# Substitutions in a nanobody against a ParE-like toxin domain

The target was a ParE-like toxin domain-containing protein from a Dehalococcoidia bacterium.

Target sequence, possibly one domain of the protein: MKSRTEARFWRAVDRLTPEVRRRAGIAFRQFSEDPSTRSLEFKKVGEPSLCSVRVTDAVRALGYLEGDTITWFWIGLHDEYIRRIRTS

Starting nanobody, numbered sequentially along the chain: QVQLQESGGGLVQAGGSLRLSCAASGTTFSISNMGWYRQAPGKERELVAGIFDFGLTLYADSVKSRFTISRDNAKNTVYLQMNSLKPEDTAVYYCAARLTESSSKAYWGQGTQVTVSS

All structures and binding effects described here were computed, and none was measured experimentally.

## N33F/I51T/D53E

The N33F/I51T/D53E mutant's predicted affinity sank far below that of the starting design, which remained the current lead. Binder N33 had rested against target W10 and hydrogen-bonded to target D14, a bond phenylalanine cannot make. Binder I51 and D53 had only grazed the target. The mutant could not be placed reliably, leaving the cause uncertain.

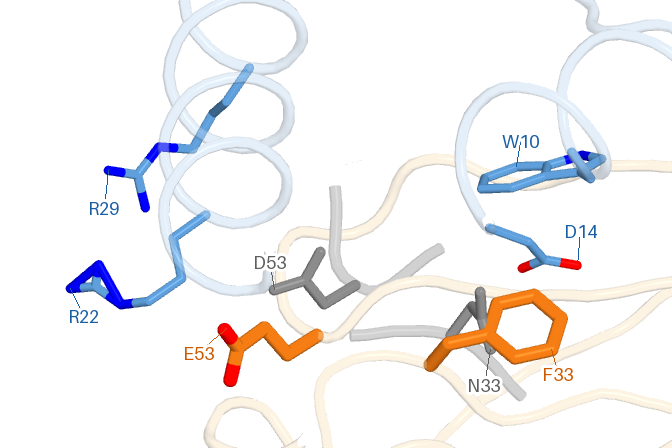
N33F and D53E near target W10, D14 and R29, with old side chains gray, new ones orange and target residues blue. Each close-up shows one of several predicted models, with close polar atoms joined by dashes; the description keeps to bonds found in a majority of the models.

## D53L/S103D

Carrying D53L/S103D, the nanobody was predicted to bind far more weakly than the current lead. Binder D53 had brushed target R29, while binder S103 lay near target D14. No dependable complex emerged, but removing an acid beside arginine and adding one beside aspartate could both be unfavorable.

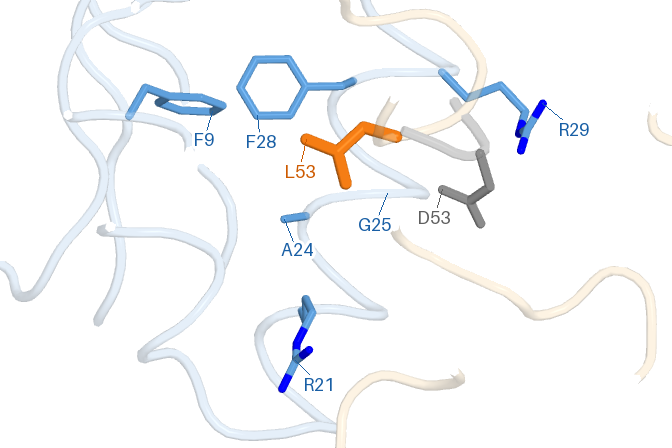
D53L, overlaid on the earlier pose, near target R21, F28 and R29.

## E101S

For E101S, the model expected binding to hold, and the current lead was kept. Binder E101, in CDR3, had only skimmed target P18, and serine made no lasting contact. The glutamate apparently contributed little.

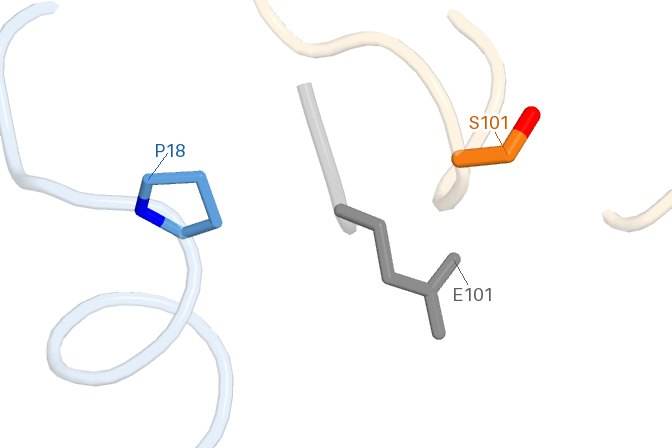
E101S near target P18.

## F54M/L56K/R98S

Taken together, F54M/L56K/R98S appeared to strongly disfavor modelled binding. Binder F54 had lain against target G25, F28 and R29, and binder L56 against target T5, F9, F28 and W72. Binder R98 had formed a salt bridge with target D14. Losing a ring, putting a charge in a nonpolar patch and removing an ion pair could each explain why no reliable pose emerged.

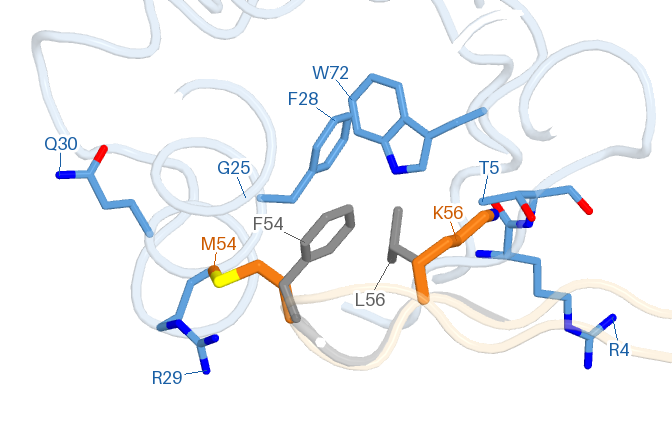
L56K and F54M, overlaid on the earlier pose, near target T5, F28 and W72.

## F52M/F54L

The F52M/F54L mutant's computed affinity fell far below the current lead's. Binder F52 had nestled against target F9, W10 and V13, while binder F54 covered the helix bearing target F28. Both replacements were hydrophobic, yet the mutant found no convincing placement, suggesting that aromatic shape mattered at one or both positions.

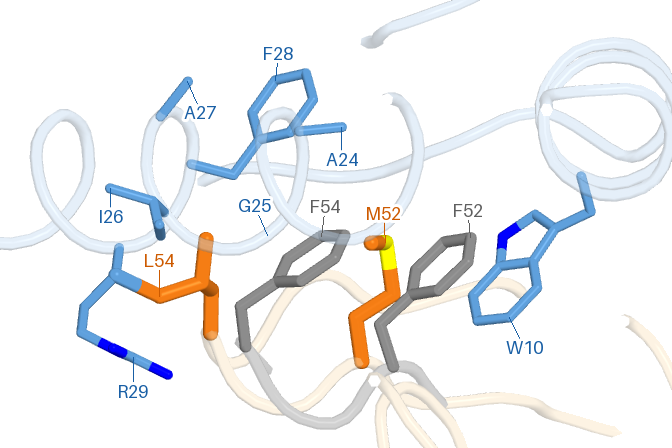
F54L and F52M near target W10, G25 and F28.

## S103T

Carrying S103T, the nanobody was predicted to be a stronger binder, and it became the current lead. Serine had only brushed target D14, L16 and R21. Threonine packed against target D14 and R21, hydrogen-bonding to R21 and to the D14 backbone. Its extra methyl group probably added packing and helped orient the hydroxyl.

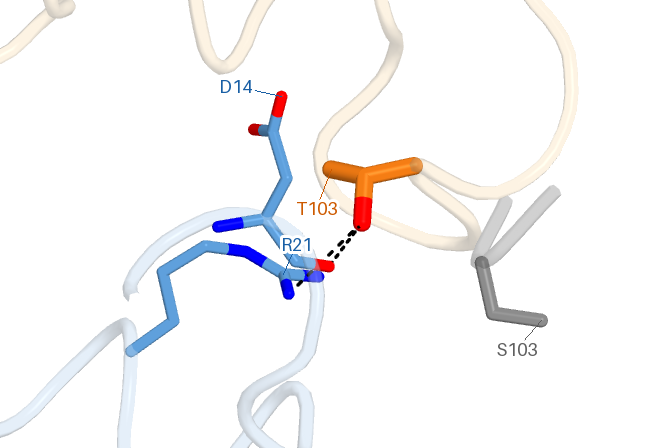
S103T near target D14 and R21, with the old binder overlaid on the new pose.

## F52M/F54Q/T103N

For F52M/F54Q/T103N, the model expected binding to fall sharply. The mutant gave up both CDR2 phenylalanines and the threonine that had engaged target D14 and R21. It had no trustworthy pose, and although the result again fitted a need for aromatic packing, the substitutions could not be judged separately.

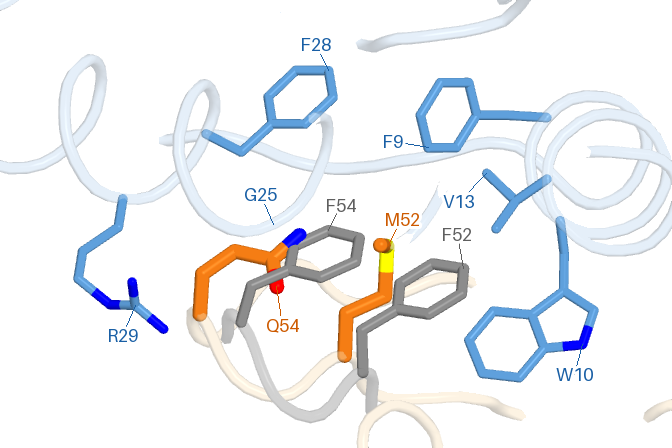
F52M and F54Q near target F9, W10 and F28.

## S32Y/T103P

As a pair, S32Y/T103P appeared to strongly disfavor predicted binding. Binder S32 had grazed target R21, whereas tyrosine found no steady partner. Binder P103 still leaned on target D14 but lacked threonine's hydrogen bonds. Binder N33 switched its hydrogen bond from target D14 to R21, which binder D53 and T100 also engaged. These gains apparently did not offset the losses.

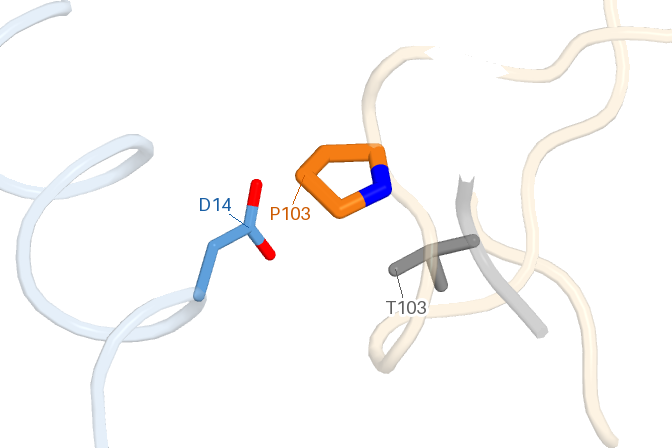
T103P near target D14, with the old binder overlaid on the new pose.

## I51M/D53G

The I51M/D53G mutant's predicted affinity dropped far below the current lead's. Binder I51 had scarcely reached target W10, while the backbone of binder D53 had hydrogen-bonded to target R29. Glycine may have loosened CDR2, though no reliable structure was available to show this.

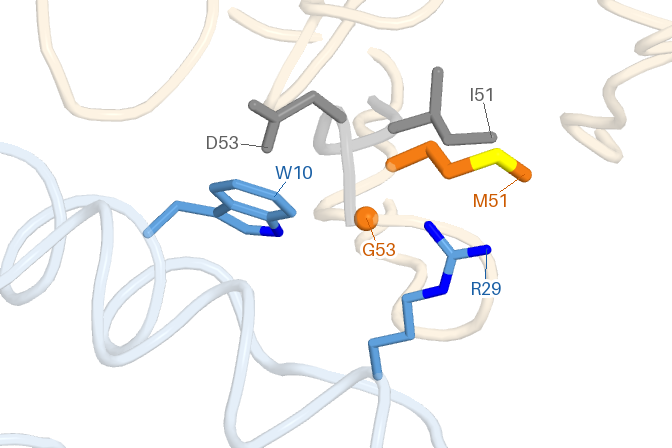
D53G and I51M near target W10 and R29.

## N33E/L58Q

Carrying N33E/L58Q, the nanobody was modelled as a far weaker binder than the current lead. Binder N33 and L58 had both pressed against target W10, with the leucine also covering target E6 and A7. Longer polar side chains may have fitted poorly around the tryptophan, but the mutant's placement was unresolved.

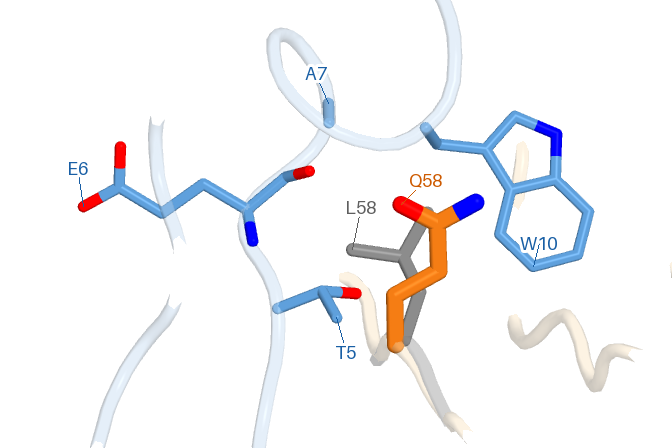
L58Q, overlaid on the earlier pose, near target E6, A7 and W10.

## L58A/E101Y

For L58A/E101Y, the model expected binding to rise, and this mutant became the current lead. Alanine only skimmed the surface leucine had covered, while binder Y101 packed against target R22.

The pose also shifted. In the binder's framework, Y37 hydrogen-bonded to target W10, and L47 settled against target A7 and W10. Binder N33 lost its bond to target D14, and binder L56 left target F9 and F28. The smaller alanine may have let the framework approach, although this mutant did not isolate its effect.

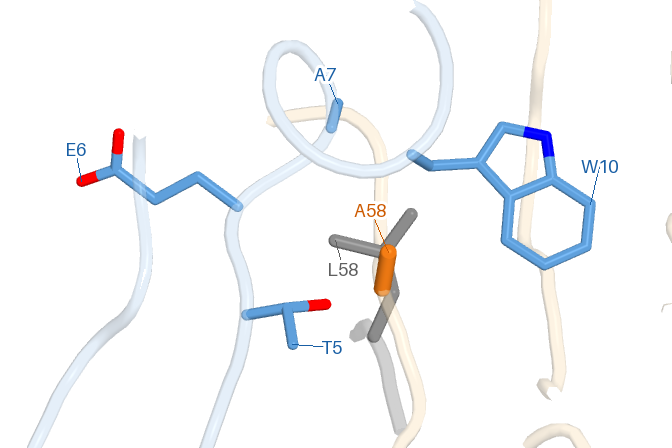
L58A near target T5, E6, A7 and W10.

## G50I/D53N

In combination, G50I/D53N appeared to strongly disfavor computed binding. Binder G50 had lain just within reach of target W10, where isoleucine might not fit. Binder D53 had by now formed a salt bridge with target R29, which neutral asparagine could not retain. Without a credible pose, either explanation remained possible.

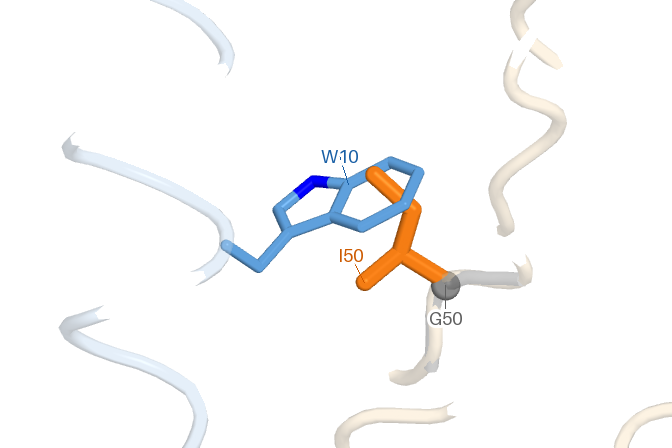
G50I, overlaid on the earlier pose, near target W10.

## S32Y/N33D/T103P

The S32Y/N33D/T103P mutant's predicted affinity rose above the current lead's, and all three substitutions were carried forward. Binder D33 kept the packing against target W10 and added a salt bridge to target R21. That arginine also paired with binder D53, met binder F54 and no longer sat close to the like-charged binder R98. Binder P103 rested on target D14, while binder Y32 made no stable contact.

S32Y/T103P had fared badly earlier, so better charge pairing through N33D was a plausible difference. However, the current lead had also acquired L58A/E101Y in between.

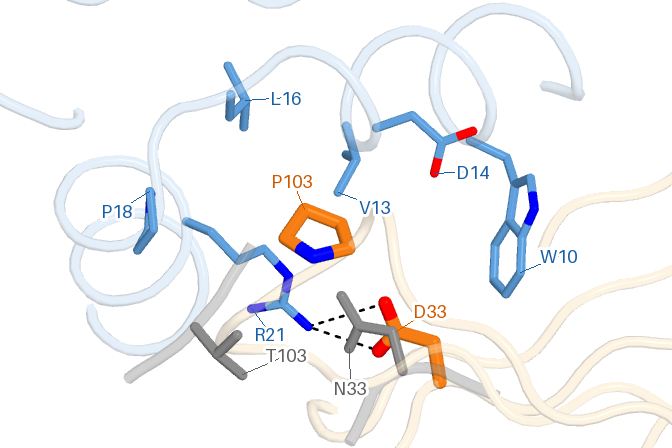
N33D and T103P near target W10, D14 and R21.

## D53S/T100P

Carrying D53S/T100P, the nanobody was predicted to bind more weakly than the current lead. Binder D53 had formed salt bridges with target R21 and R29, whereas S53 offered them only hydrogen bonds. Binder P100 packed against target R21 as threonine had, making the lost charge the likelier cause.

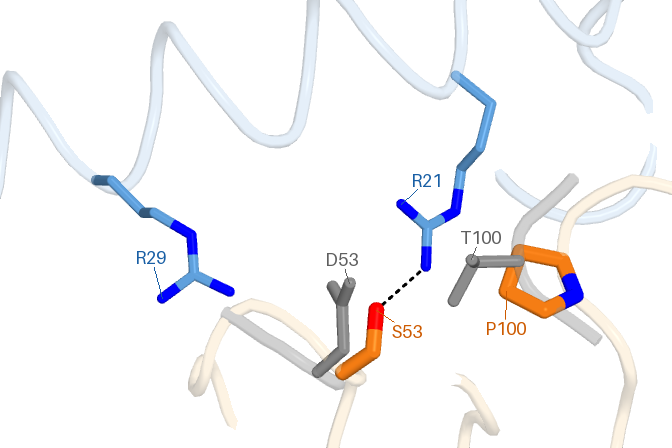
D53S and T100P near target R21 and R29.

## A106M

For A106M, the model expected binding to stay level, and the substitution was not kept. Neither alanine nor methionine at this CDR3 position made lasting contact with the target.

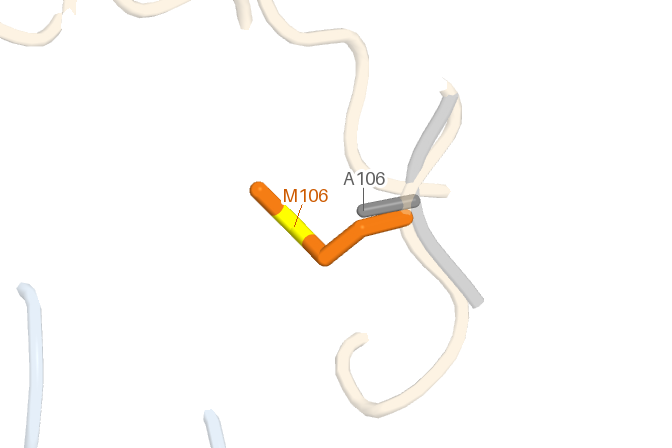
A106M, with no target residue close enough to be drawn.

## D53S/A106M

Taken together, D53S/A106M appeared to strongly disfavor predicted binding. Binder S53 merely grazed target R29, and binder D33 also lost its salt bridge to target R21. New contacts from binder T100 and Y101 to these arginines did not compensate. Since A106M alone had appeared neutral, the loss pointed to D53S.

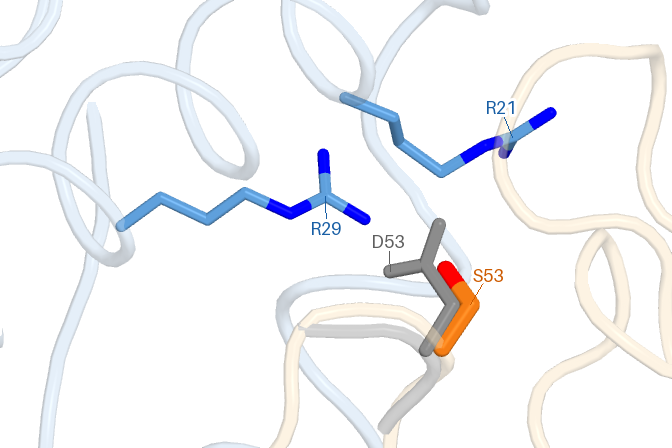
D53S near target R21 and R29.

## L56Y/L99D

The L56Y/L99D mutant's modelled affinity climbed above the current lead's, and it took over as lead. Binder Y56 kept leucine's packing against target S3, T5 and F28 and also reached target W72. It hydrogen-bonded to target S3, S32 and the F28 backbone. A ring tipped with a hydroxyl plausibly suited this aromatic patch edged with serines. Binder position 99 had no steady contact before or after, though a contribution from L99D could not be excluded.

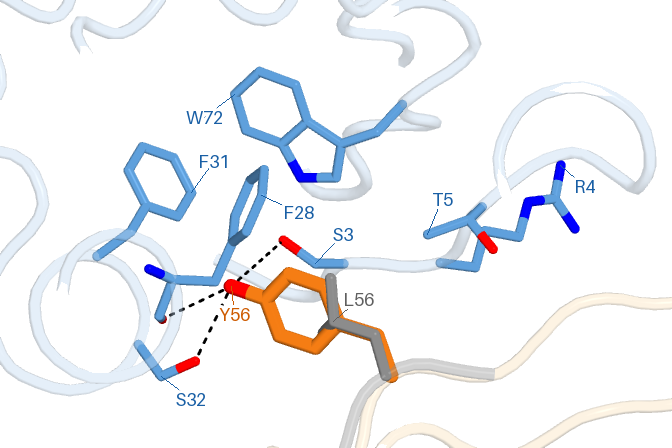
L56Y near target S3, F28, S32 and W72.

## Y101E

Carrying Y101E, the nanobody was predicted to be a far weaker binder than the current lead. Binder Y101 had by then only brushed target P18 and R22, and glutamate gained a salt bridge to that arginine. Elsewhere, binder K64 came near the like-charged target R4. These contacts did not readily explain so large a loss, but the reversal showed that the model preferred tyrosine in this background.

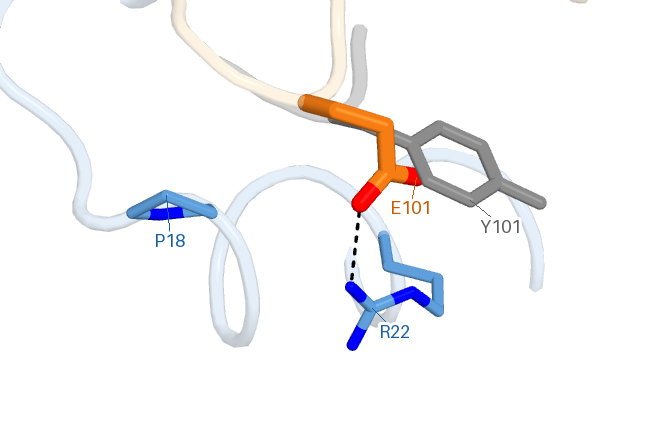
Y101E near target P18 and R22.

## The final design: S32Y/N33D/L56Y/L58A/L99D/E101Y/S103P

The best design overall was the lead established by L56Y/L99D. It had a confidently modelled interface and was predicted to bind far better than the starting nanobody.

Final sequence: QVQLQESGGGLVQAGGSLRLSCAASGTTFSIYDMGWYRQAPGKERELVAGIFDFGYTAYADSVKSRFTISRDNAKNTVYLQMNSLKPEDTAVYYCAARDTYSPSKAYWGQGTQVTVSS

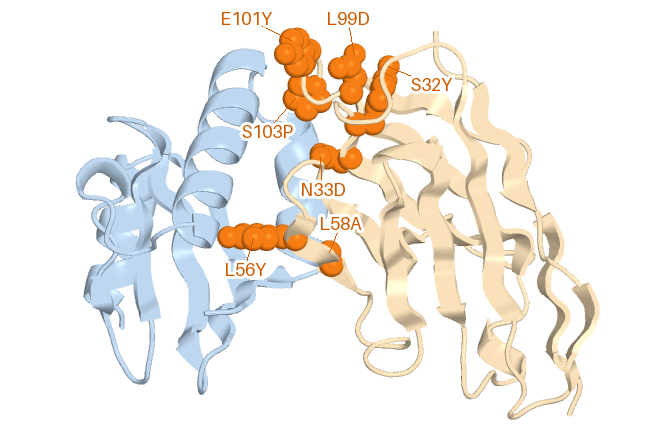
The final complex, with the target pale blue, the binder pale orange and side chains that differ from the start as orange spheres.

## What the predictions favored against this target

The predictions favored an aromatic CDR2: binder F52 against target F9, W10 and V13, binder F54 along the helix around target G25, and binder Y56 combining packing with hydrogen bonds near target F28. Binder T57 added backbone pairing with target T5.

They also favored complementary charges, with aspartates at binder positions 33 and 53 facing target R21, the latter also reaching target R29, and binder R98 facing target D14. A small residue at binder position 58 accompanied contacts from framework Y37 and L47 to target W10. In CDR3, tyrosine was preferred to glutamate at 101, while position 103 took threonine or, depending on the other substitutions, proline.

Mutants that removed binder D53, replaced the CDR2 phenylalanines, put lysine at 56 or added bulk at 50 were all disfavored, although each carried other substitutions too. A new salt bridge alone was no guarantee of stronger predicted binding.